Designing an antibody against the CTXphi repressor RstR

Let's begin with an aspartate that sits in a short loop between two helices, on a surface rich in acidic side chains. It belongs to our target, the transcriptional repressor RstR of the cryptic phage CTXphi. Every structure and binding effect here is computed, with nothing measured at the bench.

The target sequence: MFSSKIRDLRVERDLNQEEVANGIGVGKNTYLAYEKGTQSPKLETVEKLAKFYGVPIAELVSDSETNIDEKLKSKIRMIESLDEPEKESLFILMEALLMRSKSREIQKEFR

The starting antibody Fv: VH: QVQLQQPGTDLVKPGASVKLSCKASGYTFTDYPMHWVKQRPGQGLEWIGNINPLKGIVNQNEKFKNKATLTVDKSSSTAYMHLSSLTSEDSAVYYCAIKRNLVKYWGQGTTLTVSS VL: DIVMTQSQKFMSTSVGDRVSVTCKASQNVYKQLAWYQQKPGQSPKALIYSATNRASGVPDRFTGSGSGTDFTLTISDVQSEDLTEYFCEQLDDSPKTFGGGTKLEIK

Predicted complex (target, then binder):
């Protein structure tokens, strides 16, 4: 869970909630809502958290840190190094694959 | 092996000041905040605060803001706690500790006795 | 400040028994709780971190459980060396706070 992961990272670094909130430019109550899971941050805020903690974004957005194999994590880091035209081409392909996957899921539901 | 070495005892008079030391070895000193904890007989453990050795940032229990000052010397990997205006209430065992991989490692403690 | 309460200051037990030490937080601390053992004249030794995980070298007879506000340290098959004092600590926010301690004594 994102909320428990950002809490664990804070506690491991011996930071209080106000310190993290200040470090990413949000109010203490807003940051507390992220840790409680009652409010979801925008991607920009997730990026600020990753930079503040000194970890890759992939570490924060994994629902199951133990379930993401290192090969997938490595590929996410490679994507971050692409320029904008390269990223756009990748996202078009990803959209096509996701549409295909969703179509298979709908077919399973009708069975 | 994480090791936190503290002097065993110190005896001081009321009204004086003391500087307690905690020498770290077996890990990268600047990677982990140093914590200080007070233990009086029968009163349990009280967190005094911590200091980030890399940036010098201090988080301190409000209860101790006018009593304790936390500093570090990076070149000797040593953390210090200065206690001022000592009274009998300051007689305690003082521990330094770090948290590494979510586990706290404790020094042996310094027994401070404030006696007239 | 988050108050940590260990309601039993003393508990009587026998070697070979199962005993549970409790710790209650005044507000949700999630799983940000540690358990320590302290023998007379020694510094605290970490037993449990993150409420349920044993620290390295801690025997399997020590089990941590709970989350939120209610936490338990269970010692199965109590050994004579376990007849000492146990503290909890919450690490969710500053100031870090400790329970008052529970001393296990021979019955």
């Amino acid at each position: 869970m994102f909320s428990s992961k950002i809490r664990d990272l804070r506690v491991e670094r011996d930071l209080n909630q106000e310190e993290v909130a200040n470090g990413i430019g949000v109010g203490k109550n807003t940051y507390l809502a992220y840790e409680k899971g009652t409010q979801s941050p925008k991607l920009e805020t997730v990026e600020k958290l990753a930079k503040f903690y000194g970890v890759p974004i992939a570490e924060l957005v994994s629902d199951s840190e133990t379930n993401i194999d290192e090969k997938l994590k490595s590929k996410i880091r490679m994507i971050e190094s692409l320029d904008e035209p390269e990223k756009e081409s990748l996202f078009i392909l990803m959209e096509a694959l996701l549409m295909r996957s969703k179509s298979r899921e709908i077919q399973k539901e009708f069975r | 092996q994480v090791q936190l070495q503290q002097p065993g005892t110190d005896l001081v008079k009321p009204g004086a000041s003391v500087k307690l030391s905690c020498k770290a070895s077996g890990y990268t000193f600047t990677d982990y905040p140093m914590h200080w904890v007070k233990q009086r007989p029968g009163q349990g453990l009280e967190w005094i605060g911590n200091i980030n050795p890399l940036k010098g940032i201090v988080n301190q229990n409000e209860k101790f803001k006018n009593k304790a000052t936390l500093t570090v010397d990076k070149s000797s990997s040593t953390a210090y706690m200065h206690l001022s205006s000592l009274t009998s209430e300051d007689s305690a065992v003082y521990y330094c500790a770090i948290k590494r991989n979510l586990v706290k490692y404790w020094g042996q403690g310094t027994t401070l006795t404030v006696s007239s | 400040d988050i108050v940590m309460t260990q309601s039993q200051k003393f508990m009587s037990t026998s070697v070979g028994d199962r005993v549970s030490v409790t710790c209650k937080a005044s507000q949700n601390v999630y799983k940000q709780l540690a358990w320590y053992q302290q023998k007379p004249g020694q510094s605290p030794k970490a037993l449990i971190y993150s409420a349920t995980n044993r620290a390295s070298g801690v025997p399997d007879r020590f089990t941590g459980s709970g989350s939120g506000t209610d936490f338990t340290l269970t010692i199965s098959d109590v050994q004579s060396e376990d007849l000492t004092e146990y503290f909890c600590e919450q690490l969710d926010d500053s100031p870090k706070t400790f329970g008052g301690g529970t001393k296990l004594e021979i019955k």

H: and L: mark the binder's heavy and light chains, and target residues carry no prefix. Numbering runs sequentially along each chain.

Our aspartate is Asp14, held at first by H:Pro33, H:His35 and H:Lys99. The light chain meets the preceding helix at Arg7, Asp8, Arg10 and Val11. Each round makes swaps in the parent sequence, the best design so far, and is judged against it.

1. We swap L:leucine 91 to valine in CDR-L3, where the leucine only grazes Val11. The binder's predicted hold on the target is essentially unchanged, and the parent sequence stays. Valine grazes Val11 too, so little seems to depend on the difference.

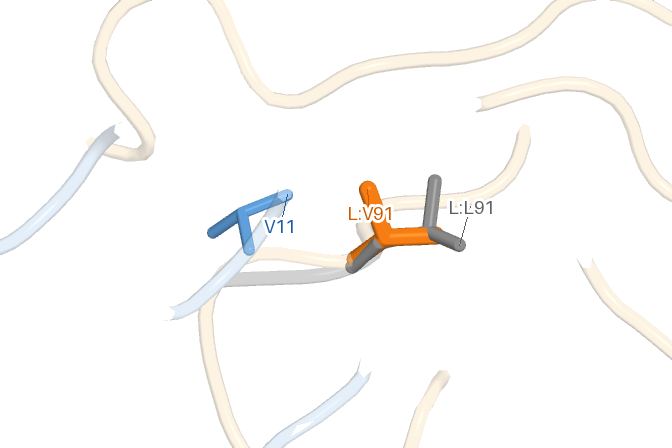
L:leucine 91 to valine near Val11, with the old binder laid onto the new pose; close-ups show the old side chain gray, the new one orange and target residues blue. These views use one predicted model apiece and draw its polar contacts as dashes; the text goes by what most predictions agree on, which may be fewer bonds.

2. Next come L:tyrosine 30 to tryptophan and L:aspartate 93 to arginine. The tyrosine, in CDR-L1, rests against Arg7; the aspartate brushes Asn16, Gln17 and Lys28. With both installed, we expect an inferior binder. No reliable pose emerges, so we cannot tell whether the bigger ring or the reversed charge matters.

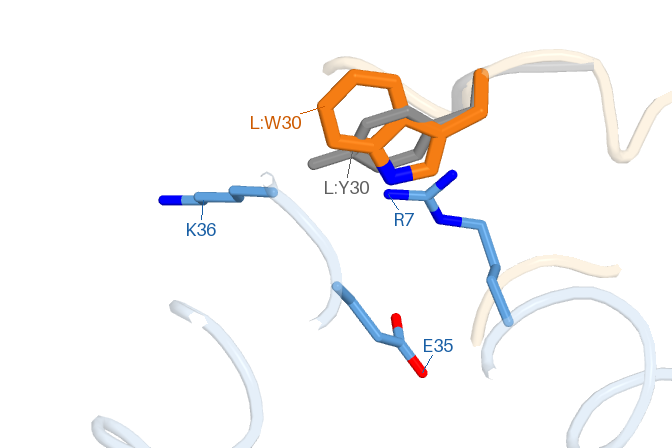
L:tyrosine 30 to tryptophan, overlaid on the earlier pose, with Arg7, Glu35 and Lys36.

3. Now take L:serine 94 to asparagine, in CDR-L3. The serine lies just within reach of Asn16. Predicted affinity, set against the parent sequence, comes out far behind. The variant cannot be placed with confidence, and serine's faint contact doesn't explain so large a loss.

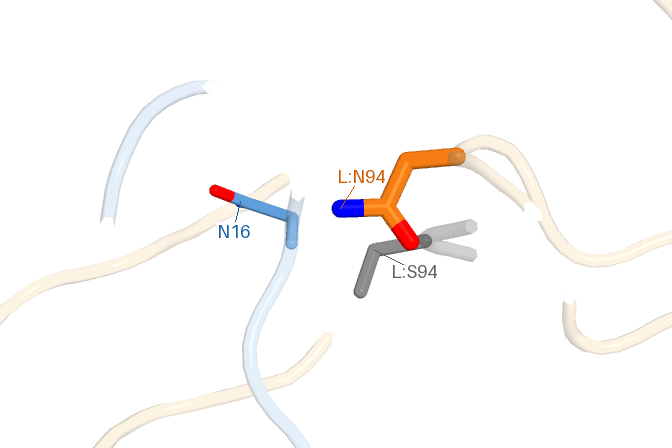
L:serine 94 to asparagine beside Asn16.

4. We pair H:asparagine 50 to proline with L:tyrosine 30 to leucine. The asparagine, in CDR-H2, skims Asp14, while the tyrosine leans on Arg7. According to the prediction, this variant binds far worse than the parent sequence. Its pose is uncertain. Proline may distort the backbone, or leucine may be a poor substitute for a flat ring against arginine.

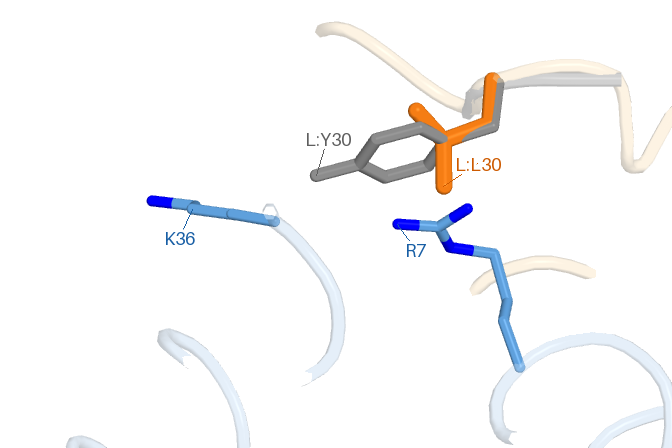
L:tyrosine 30 to leucine, overlaid on the earlier pose, with Arg7 and Lys36.

5. This round swaps L:aspartate 92 to glycine and L:serine 94 to glycine. The aspartate holds Arg10 through a salt bridge and a backbone hydrogen bond, though close to the like-charged Glu35; the serine brushes Asn16. The variant is predicted to rank below the parent sequence. We get no dependable pose, but the added glycines could make CDR-L3 too flexible.

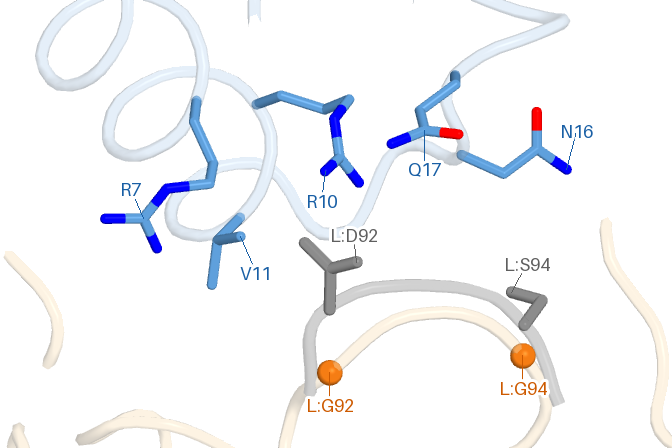
L:aspartate 92 to glycine and L:serine 94 to glycine, with Arg7, Arg10, Val11, Asn16 and Gln17.

6. Consider L:serine 94 to lysine, again at that glancing contact with Asn16. The binder's modelled hold is weaker. Its new contacts are unresolved, though the result suggests that an acidic target doesn't welcome positive charge everywhere.

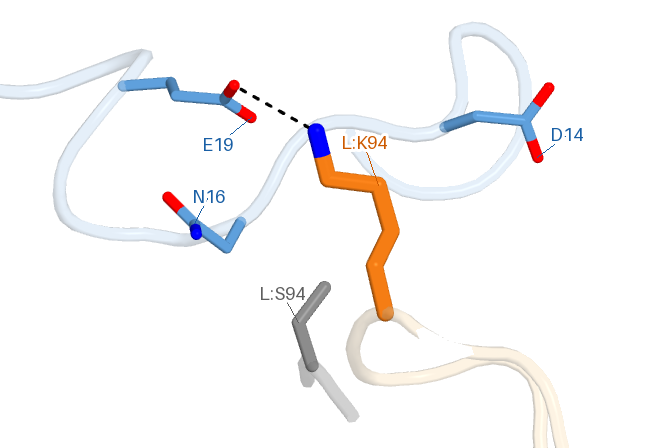
L:serine 94 to lysine, with Asp14, Asn16 and Glu19.

7. Here we combine H:asparagine 101 to alanine with L:tyrosine 30 to glutamine. The asparagine, in CDR-H3, has no steady partner on the target; the tyrosine has Arg7. With these installed, the prediction is an inferior binder, lacking a trustworthy pose. Losing the ring is a plausible cause, although the asparagine might help shape its own loop.

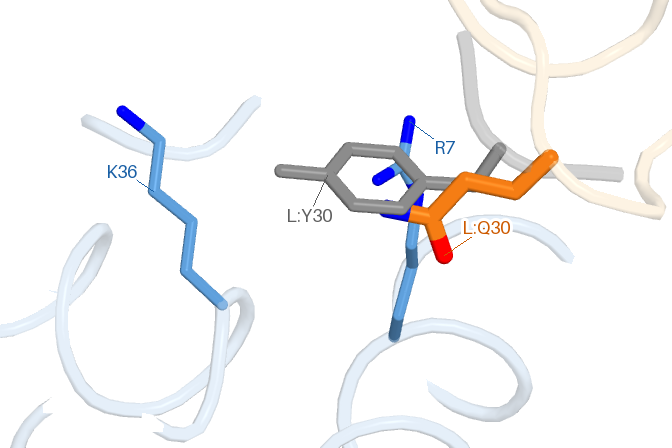
L:tyrosine 30 to glutamine, with Arg7 and Lys36.

8. We try L:glutamine 32 to asparagine and L:aspartate 92 to glutamate. The glutamine lies against Arg7 and Val11 and hydrogen-bonds to Asp8; the aspartate pairs with Arg10. Computed affinity comes out behind the parent sequence. The pose is unsettled, but both swaps keep the functional group and change its reach, so length may matter here.

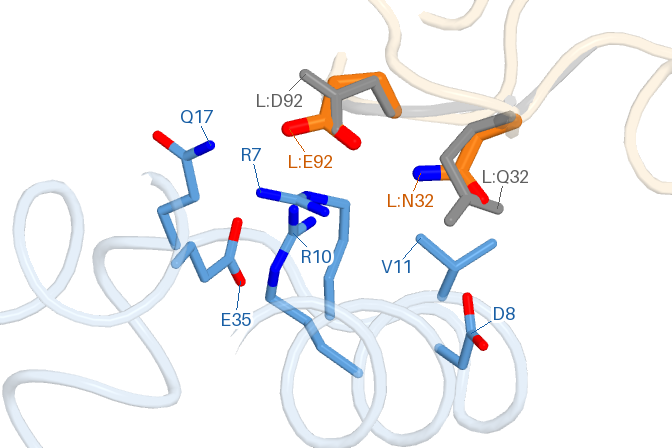
L:aspartate 92 to glutamate and L:glutamine 32 to asparagine, overlaid on the earlier pose, with Arg7, Asp8, Arg10, Val11, Gln17 and Glu35.

9. In CDR-H1 we swap H:proline 33 to lysine. The proline sits against Asp14. According to the prediction, this variant binds better, and it becomes the parent sequence. Lysine keeps that packing, hydrogen-bonds to the Asp14 backbone and forms a salt bridge with Glu19. Its long, positively charged side chain apparently reaches partners that proline cannot.

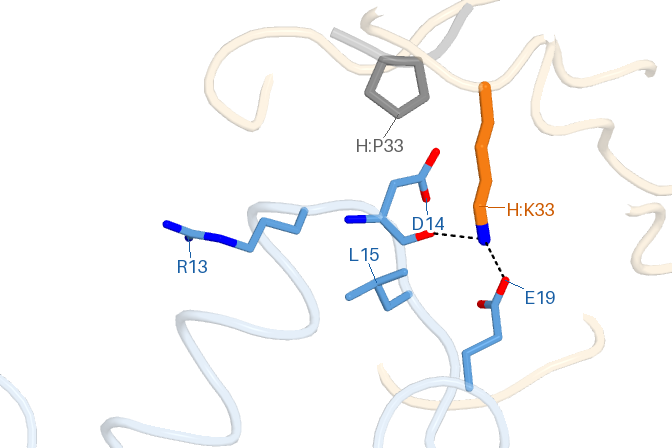
H:proline 33 to lysine, with Arg13, Asp14, Leu15 and Glu19.

10. At the same position we try H:lysine 33 to tyrosine, replacing the side chain that links Asp14 and Glu19. The binder is expected to rank far below the parent sequence. No convincing pose appears. Tyrosine cannot supply the salt bridge, and its ring may crowd the target's loop.

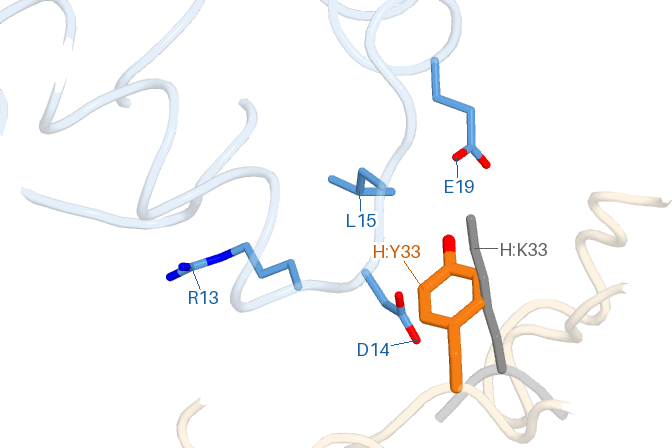
H:lysine 33 to tyrosine, with Arg13, Asp14, Leu15 and Glu19.

11. Next are H:histidine 35 to lysine and L:tyrosine 30 to aspartate. The histidine hydrogen-bonds to Asp14, and the tyrosine now hydrogen-bonds to Arg7 as well as resting on it. The predicted hold is far weaker, with no clear placement on the target. Both swaps look charge-complementary on paper, so shape probably counts for more at one site or both.

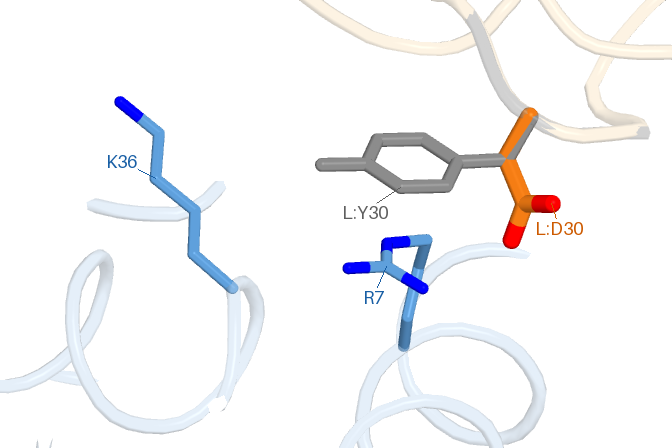
L:tyrosine 30 to aspartate, overlaid on the earlier pose, with Arg7 and Lys36.

12. We swap H:lysine 99 to tryptophan and L:aspartate 92 to leucine. The lysine, in CDR-H3, forms a salt bridge with Asp14 and hydrogen-bonds to the Val11 backbone; the aspartate pairs with Arg10, near Glu35. With both installed, we expect a superior binder, and both carry forward. Tryptophan lies against Val11 and Asp14, while leucine meets Arg7 and keeps the backbone hydrogen bond to Arg10. New packing and less repulsion from Glu35 may outweigh the lost salt bridges, but we cannot divide the credit.

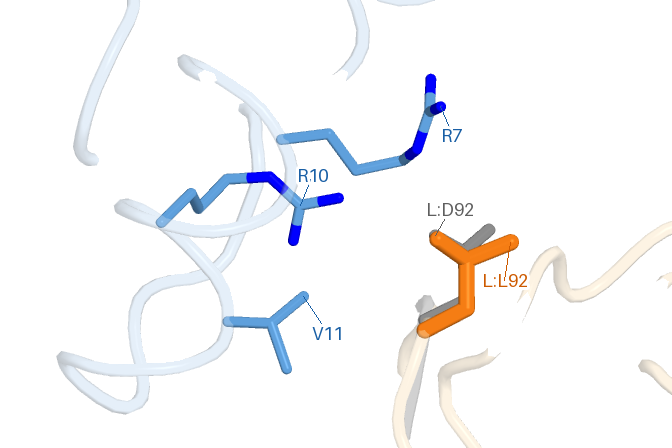
L:aspartate 92 to leucine, with Arg7, Arg10 and Val11.

13. Now take H:histidine 35 to leucine with H:leucine 102 to valine. The histidine hydrogen-bonds to Asp14, and the CDR-H3 leucine rests on Glu12. Predicted affinity comes out far behind the parent sequence. H:Val102 still meets Glu12, but H:Leu35 scarcely reaches Asp14. New hydrogen bonds, from H:Asn50 to Asp14 and H:Trp99 to the Glu12 backbone, don't compensate. A nonpolar group beside the carboxylate is the likelier cost, though valine may contribute.

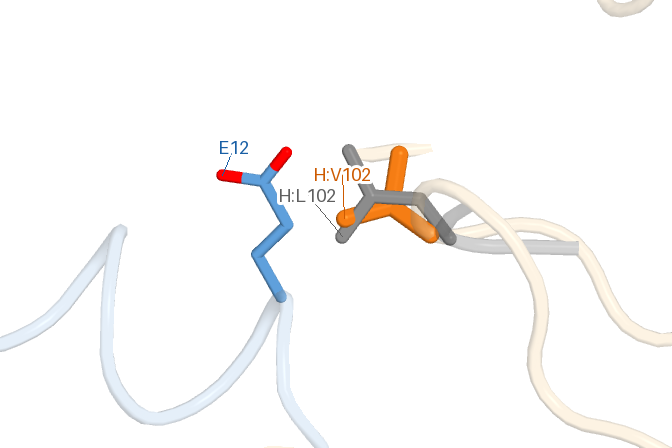
H:leucine 102 to valine beside Glu12.

14. This round brings L:tyrosine 30 to isoleucine and L:leucine 92 to phenylalanine. Both old side chains touch Arg7, and the leucine's backbone bonds to Arg10. According to the prediction, the variant binds far worse than the parent sequence. Without a firm pose, we can only suspect that the new shapes fit poorly around Arg7.

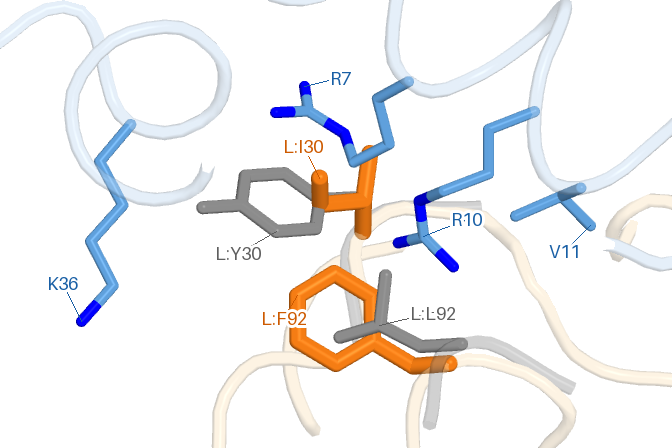
L:leucine 92 to phenylalanine and L:tyrosine 30 to isoleucine, overlaid on the earlier pose, with Arg7, Arg10, Val11 and Lys36.

15. We pair H:leucine 102 to lysine with L:serine 94 to glutamate. The leucine leans on Glu12, and the serine grazes Asn16. The binder is predicted to rank above the parent sequence, and replaces it. Lysine adds a salt bridge to Glu12, glutamate settles against Asn16 with a hydrogen bond, and H:Trp99 bonds to the Glu12 backbone. Glutamate may combine reach and hydrogen-bond acceptance as asparagine, glycine and lysine cannot, though either swap could be responsible.

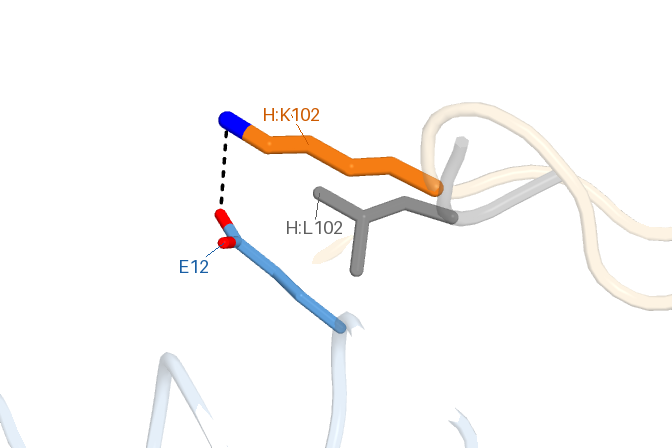
H:leucine 102 to lysine beside Glu12.

16. We try H:valine 58 to threonine and H:lysine 102 to leucine. The valine, in CDR-H2, makes no lasting target contact; the lysine pairs with Glu12. The modelled hold is about the same, so the parent sequence stays. Threonine also finds no steady partner, and leucine touches Glu12 without the salt bridge. That bridge looks dispensable, which points toward L:Glu94 in the previous round, provided the threonine is neutral.

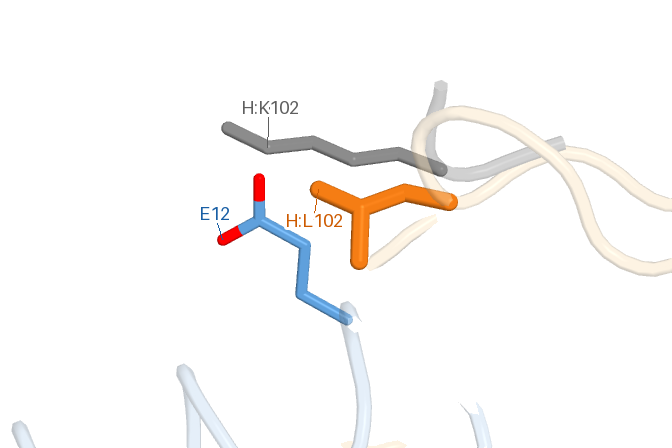
H:lysine 102 to leucine beside Glu12.

17. Consider H:histidine 35 to asparagine with L:tyrosine 30 to proline, replacing partners of Asp14 and Arg7 respectively. With these installed, we expect an inferior binder. Asparagine keeps the hydrogen bond, and proline still touches Arg7. Asp14 gains a salt bridge with L:Lys96 but now lies near the like-charged L:Glu94, and H:Trp99 loses its hydrogen bonds to the Val11 and Glu12 backbone. The cost may lie in these knock-on changes.

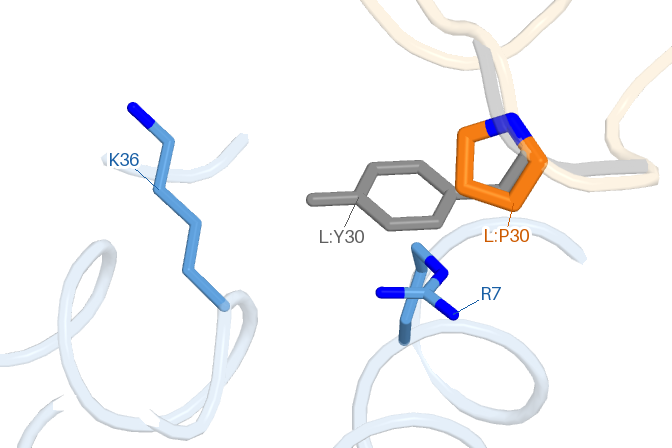
L:tyrosine 30 to proline, with Arg7 and Lys36.

The best design overall comes from round 15, carrying H:Lys33, H:Trp99, H:Lys102, L:Leu92 and L:Glu94. It is predicted to bind far better than the starting antibody, and its interface is modelled with confidence.

Its sequence: VH: QVQLQQPGTDLVKPGASVKLSCKASGYTFTDYKMHWVKQRPGQGLEWIGNINPLKGIVNQNEKFKNKATLTVDKSSSTAYMHLSSLTSEDSAVYYCAIWRNKVKYWGQGTTLTVSS VL: DIVMTQSQKFMSTSVGDRVSVTCKASQNVYKQLAWYQQKPGQSPKALIYSATNRASGVPDRFTGSGSGTDFTLTISDVQSEDLTEYFCEQLLDEPKTFGGGTKLEIK

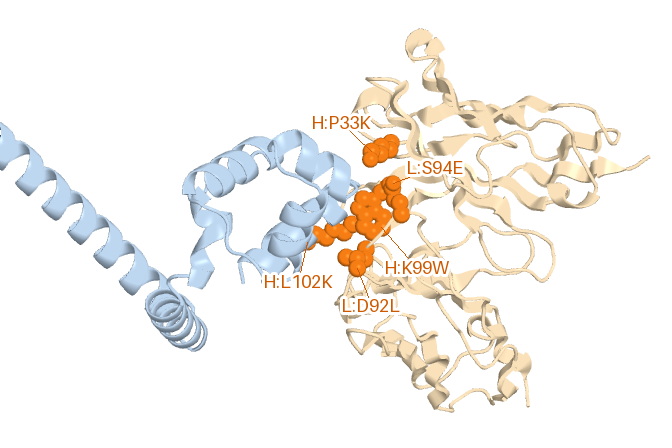
The whole final complex, with the target pale blue, the binder pale orange and side chains that differ from the start as orange spheres.

So what does this target want? Around Asp14, the predictions favor well-placed polar partners: H:His35 hydrogen-bonding to it, H:Lys33 linking its backbone to Glu19, and H:Asn59 bonding to Asn16 and Glu19. At Asn16 they also favor a long hydrogen-bond acceptor, L:Glu94, with L:Asp93 bonding to neighboring Gln17.

Along the helix they favor packing backed by hydrogen bonds. H:Trp99 rests on Asp14 and bonds to the Val11 and Glu12 backbone, L:Tyr30 and L:Leu92 lie against Arg7, and L:Gln32 meets Asp8 and Val11. Against Glu12, either lysine or leucine appears to serve at H:102.

The predictions argue against tyrosine at H:33 and against asparagine or lysine at L:94. They also discourage replacing H:His35 or L:Tyr30, although those swaps always come paired with another. Above all, they warn against choosing by charge alone, since on this surface a side chain's reach and shape seem to matter at least as much.